Substitutions in a minibinder against a Chironomidae SCP2 domain-containing protein

The target is an SCP2 domain-containing protein from Chironomidae.

Target sequence: MTLRSDEAFKKIEARLLTVDPNNRKVVHVFKFKVKKDGAVVKTVMLDLVKVKLYEGDDAAECTIILDDELLADIVEKKIDAMKALNEDKIEVEGNLELLYVLKDQLSTV

Starting binder: SFEIFELMDRLYRLLQGGLDDSEAIREAREAIKEFERLLLELRRREGRERSRRERRRFRQRVDFMDSLKDKLDRAIRRRR

Backbone model:
Amino acid sequence: MTLRSDEAFKKIEARLLTVDPNNRKVVHVFKFKVKKDGAVVKTVMLDLVKVKLYEGDDAAECTIILDDELLADIVEKKIDAMKALNEDKIEVEGNLELLYVLKDQLSTV
Amino acid sequence: SFEIFELMDRLYRLLQGGLDDSEAIREAREAIKEFERLLLELRRREGRERSRRERRRFRQRVDFMDSLKDKLDRAIRRRR
């Protein structure tokens, strides 16, 4: 299945390649559940402990659930993530503080 | 509309900025008060709705608020 968010994950992975492993501020594991037509169609792990992005459904401290098109629009900066959160378009499971830590990490590149 | 996530973002940014003057501390205290008020309103609504998902979301937000309050308290003590 080809998803618009596939390019978004490639951009996120490219940003990970610029992370200095000796000067990391975020050492947590995140999970993205990508939805299409109300169903989860893809699960992607963002492991900032090992600095890896991969498909999988492993343990995570913070899980972010959203539509495929929304994730792509956020990464492309067509939609503000905070507005989407306030509109209940993004569900977060686990430690909510880590959402803001992740936002800072991804916006500093 | 319910702007709790934007308020949480503002408070988080104030704490990351180091609370370097009395104005920043005052803003953080005001943001915490507003955050507490919004959580009380949410508690009333979620108590009536009672889904497992809604209870988990409420606990998640309370835990975050408590974490931010603890960080504010620690930052204030360090300035003495």

Nothing here has been measured; the structures and all effects on binding are computed predictions.

The first candidate combines F5W, M8S and F64K, and predicted binding is far weaker than for its parent, the starting design. In the parent, binder Phe5 and Met8 on helix 1 and Phe64 on helix 3 all lie against target Leu96, and the latter two also against Tyr100. The candidate cannot be placed reliably, so its contacts are unknown. A bulkier ring, a small polar group and a charge could each disturb this hydrophobic cluster.

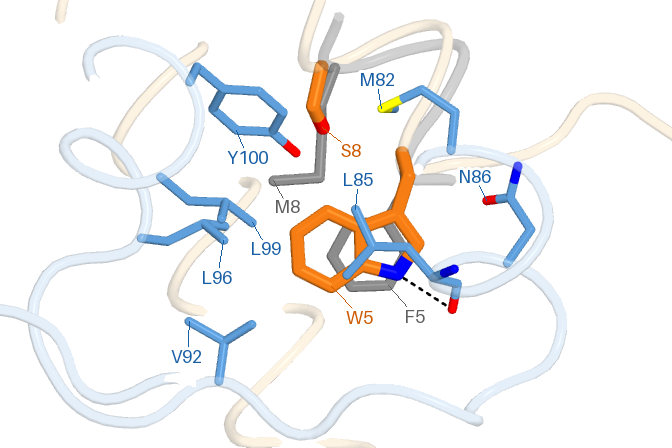
F5W and M8S near target Leu85, Leu96 and Tyr100, with old side chains gray, new ones orange and target residues blue. These views use one predicted model apiece and draw its polar contacts as dashes; the text follows the consensus of the predictions, so the two can differ.

F64H alone weakens predicted binding. The parent's phenyl ring rests on target Leu96, Glu97 and Tyr100, whereas the histidine version has no dependable placement. Histidine is smaller and more polar, which suggests that aromaticity alone is not enough here.

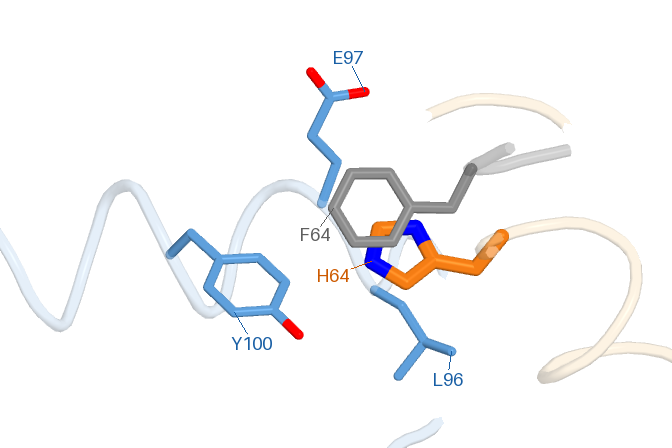
F64H beside target Leu96, Glu97 and Tyr100.

With F5L, D9V and R53K, predicted binding is much weaker. Binder Phe5 normally covers target Leu85, Asn86 and Leu96, while binder Asp9 and Arg53 form salt bridges with target Lys103 and Glu91, respectively. Leucine offers less surface and valine has no charge, but the new arrangement is uncertain and no substitution can be singled out.

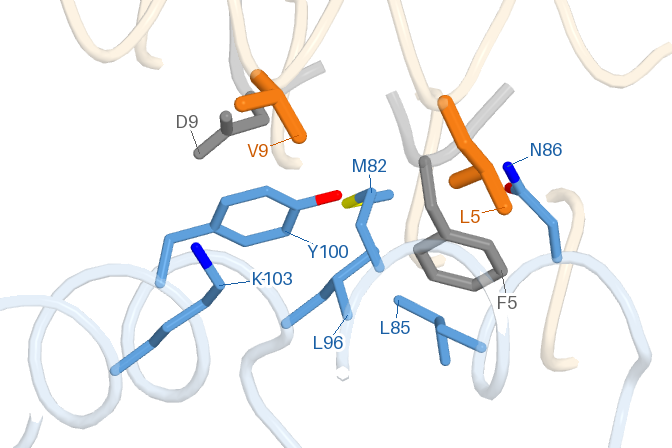
F5L and D9V with target Leu85, Asn86, Tyr100 and Lys103.

S22R leaves predicted binding about the same. Neither serine nor arginine at this helix 2 position keeps contact with the target, which probably explains the indifference. The parent stays.

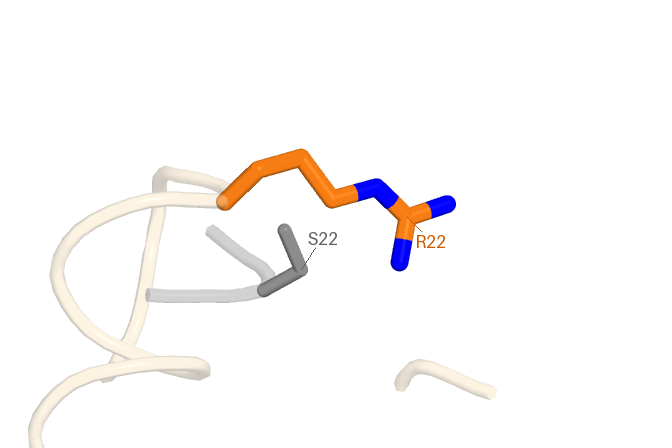
S22R, with no target residue near enough to draw.

Next come F5L, E6W and F64I, giving far weaker predicted binding. Both binder rings on target Leu96 become aliphatic, and binder Glu6, which touches target Met82, becomes a large tryptophan. No trustworthy complex emerges, so lost ring surface and crowding are only possible explanations.

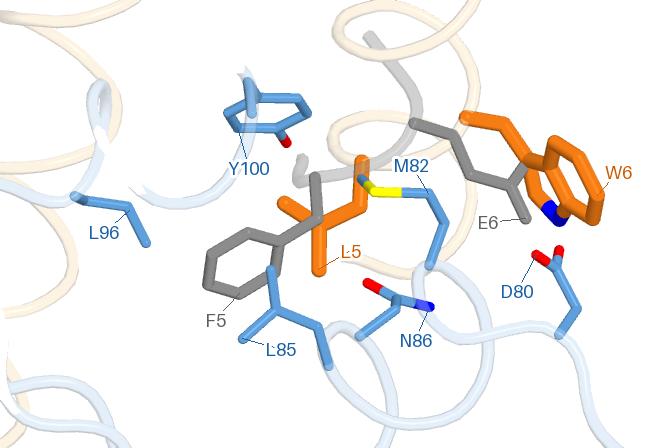
F5L and E6W near target Asp80, Met82, Leu85 and Leu96.

Pairing E3T with E30R makes no real difference to predicted binding. Binder Glu3, in the loop before helix 1, only grazes target Asn86, while threonine sits against it and forms a hydrogen bond. Binder Tyr12 also reaches target Asp104, and binder Glu6 is no longer near the like charge of target Asp80. However, binder Phe5 loses its backbone hydrogen bond to Asn86, so the changes may cancel. Position 30, on helix 2, stays out of the interface. Neither substitution is kept.

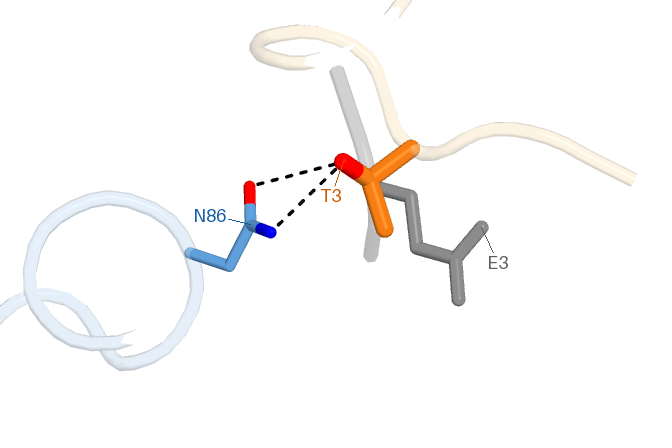
E3T next to target Asn86.

Predicted binding becomes far weaker with D9Q and I76V. Binder Asp9 lies against target Tyr100 and pairs with Lys103, a salt bridge that neutral glutamine cannot make. Binder Ile76, on helix 3, has no lasting target contact. The lost charge is the likelier cause, though the candidate's placement is unresolved and valine might affect the binder's own packing.

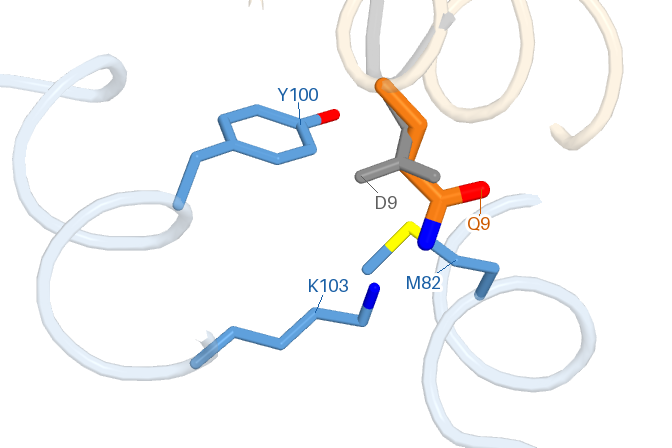
D9Q overlaid on the parent's pose, with target Met82, Tyr100 and Lys103.

The candidate carrying D9E, R53P and F64E is predicted to bind much more weakly. Its contacts cannot be assigned. Glutamate preserves the charge at binder position 9 but lengthens the reach, and proline removes the bridge to target Glu91 and may distort helix 3. F64E would put a carboxylate against target Leu96 and the already negative Glu97.

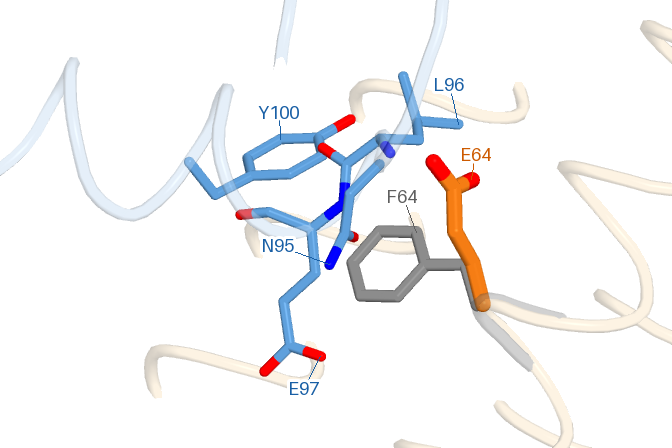
F64E overlaid on the parent's pose, with target Leu96, Glu97 and Tyr100.

Q16K together with R57K gives weaker predicted binding. Binder Gln16, on helix 1, makes no regular target contact, and binder Arg57 pairs with target Asp88, as lysine also could. The old contacts do not explain the result, and the new ones are too uncertain to read.

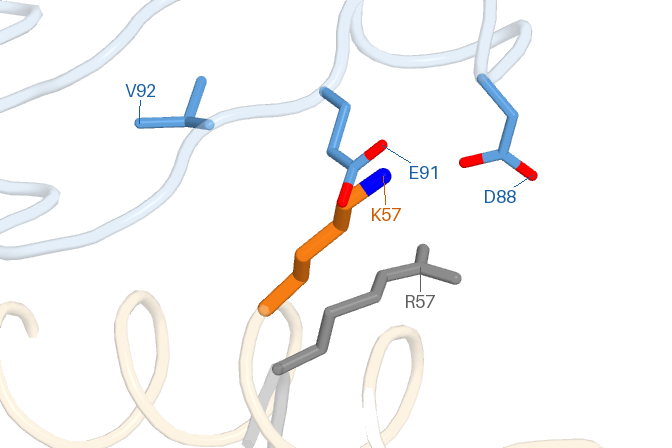
R57K overlaid on the parent's pose, with target Asp88, Glu91 and Val92.

R57K together with R61F gives stronger predicted binding. Binder Lys57 keeps the salt bridge to target Asp88. One turn along helix 3, Arg61 hardly reaches target Leu96, but phenylalanine settles against it, plausibly extending the hydrophobic cluster. Binder Arg53 also moves its salt bridge from target Glu91 to Asp88 and hydrogen-bonds to the Asp88 backbone, while still lying against Glu91. Phe61 looks like the main contributor, although it is not tested alone. This candidate becomes the parent.

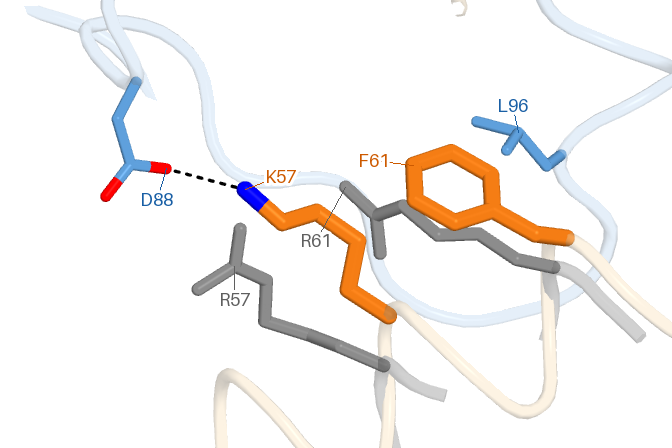
R57K and R61F with target Asp88 and Leu96.

On this parent, Y12L, R53H and K71Y make predicted binding far weaker. They remove the binder ring that meets target Tyr100 and Val101, along with the positive side chains paired with target Asp88 and Glu97. Any of these losses could matter, and there is no reliable model of what the replacements do.

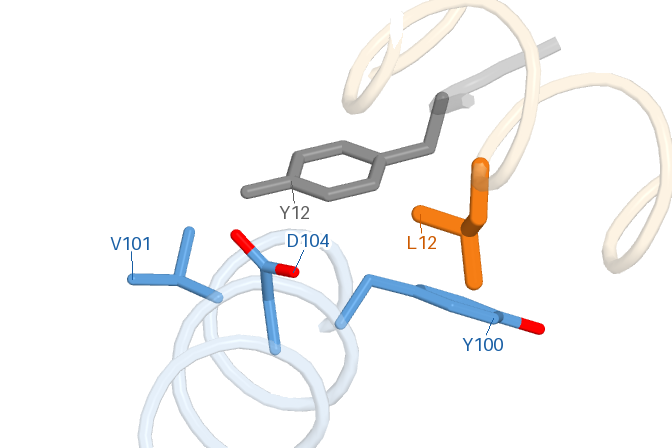
Y12L overlaid on the parent's pose, with target Tyr100, Val101 and Asp104.

M8L alone strengthens predicted binding and is carried forward. Binder Met8 touches target Leu96 and Tyr100, whereas leucine keeps only Tyr100, and neighboring binder Asp9 now meets target Met82. That exchange does not obviously explain the gain. Leucine favors helices and is less flexible than methionine, so it may give a better-ordered hydrophobic surface.

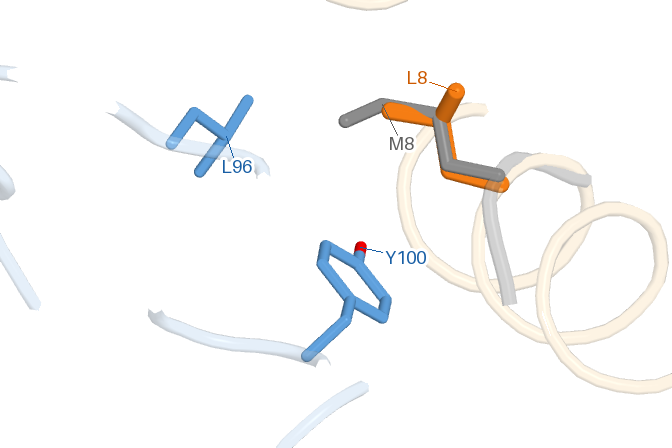
M8L beside target Leu96 and Tyr100.

Much weaker predicted binding follows from F5T and F64L. Threonine is small and polar for the patch around target Leu85 and Leu96, and leucine lacks the flat face that binder Phe64 presents to target Tyr100. The binding geometry is undetermined, but the outcome agrees with every earlier replacement of either ring.

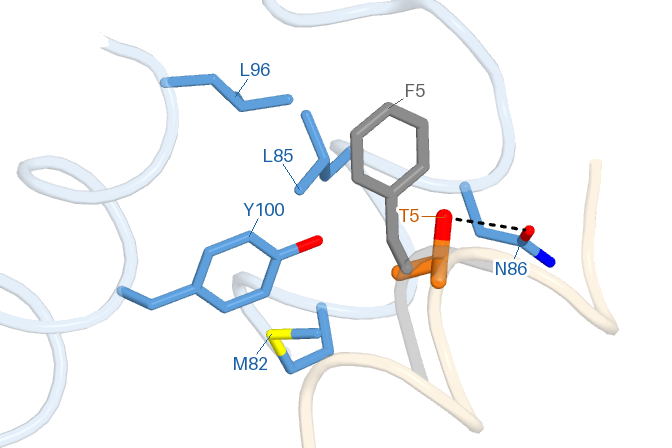
F5T near target Leu85, Asn86, Leu96 and Tyr100.

For E6A, R53K and F61R, predicted binding is far weaker. Alanine trims the binder side chain touching target Met82, and arginine takes away the ring recently placed on target Leu96. Lysine keeps the charge at binder position 53 but may not reproduce arginine's hold on both the side chain and backbone of target Asp88. The effects cannot be separated, and no clear bound arrangement is found.

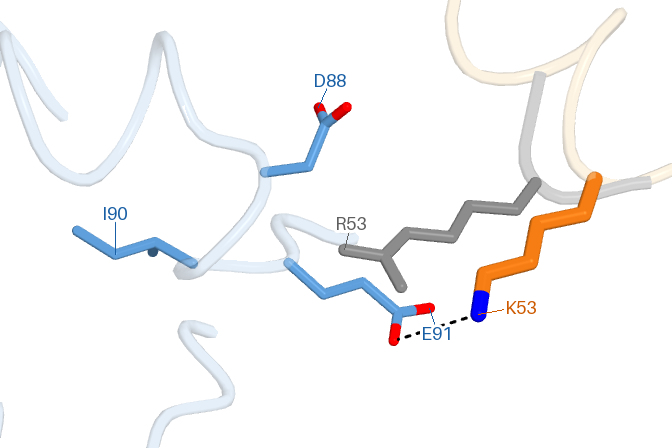
R53K with target Asp88, Ile90 and Glu91.

Combining E3T and D9Q leaves predicted binding much weaker, with the binder's position in doubt. E3T, beside target Asn86, was tolerated earlier, whereas both candidates containing D9Q fare badly. This points, short of proof, to the salt bridge between binder Asp9 and target Lys103.

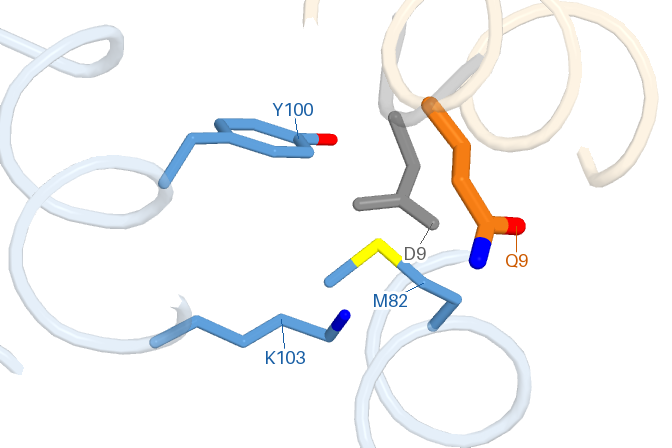
D9Q overlaid on the parent's pose, with target Met82, Tyr100 and Lys103.

With E6D, S22R and L68M, predicted binding is stronger, and all three are kept. The shorter binder Asp6 trades contact with target Met82 for a hydrogen bond to Asn86, though it remains near the negative Asp80. On helix 3, binder Met68 reaches target Glu97, where leucine had no consistent contact, and binder Arg56 gains a salt bridge to target Glu93. Binder Arg22 stays clear of the target and was neutral alone, so the gain probably comes from E6D, L68M or both.

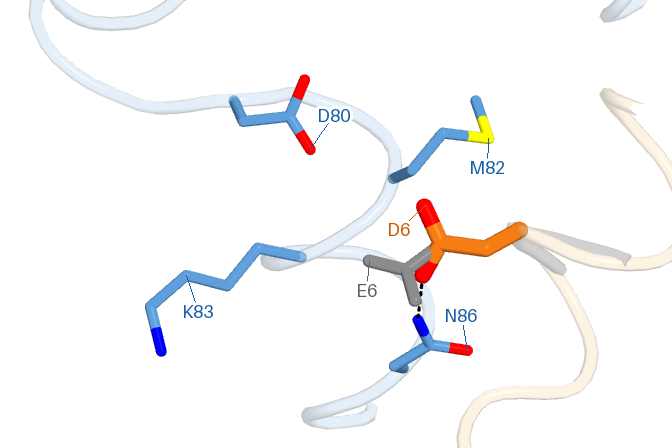
E6D near target Asp80, Met82, Lys83 and Asn86.

That candidate is the best overall. It carries E6D, M8L, S22R, R57K, R61F and L68M, and its predicted binding is far stronger than the starting design's, with a confidently modelled interface.

Final binder: SFEIFDLLDRLYRLLQGGLDDREAIREAREAIKEFERLLLELRRREGRERSRRERRKFRQFVDFMDSMKDKLDRAIRRRR

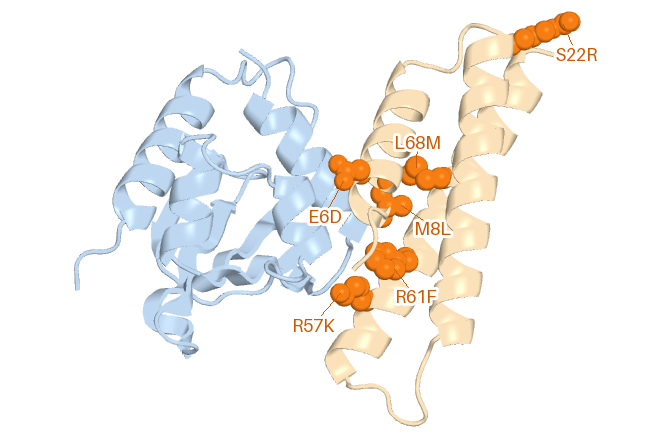
The whole final complex, with the target pale blue, the binder pale orange and side chains that differ from the start as orange spheres.

Against this target, the predictions favor hydrophobic cover for Leu96 and Tyr100, supplied by binder helices 1 and 3. That means phenylalanine at binder positions 5, 61 and 64, leucine at 8 and tyrosine at 12. Single substitutions support Phe64 over histidine and Leu8 over methionine; the other preferences are inferred from combinations and contacts.

Around that center, the predictions favor complementary charges: binder Asp9 with target Lys103, binder Arg53 and Lys57 with target Asp88, binder Arg56 with target Glu91 and Glu93, and binder Lys71 with target Glu97. Polar binder side chains add hydrogen bonds, Asp6 to target Asn86, Gln60 to the backbone of target Val92 and Gly94, and Ser67 to target Glu97, which binder Met68 also touches. The changes to avoid, on this computed evidence, are replacing the rings at binder positions 5 and 64, putting polar or charged groups into the hydrophobic cluster, neutralizing Asp9 and giving up Arg53, even for lysine.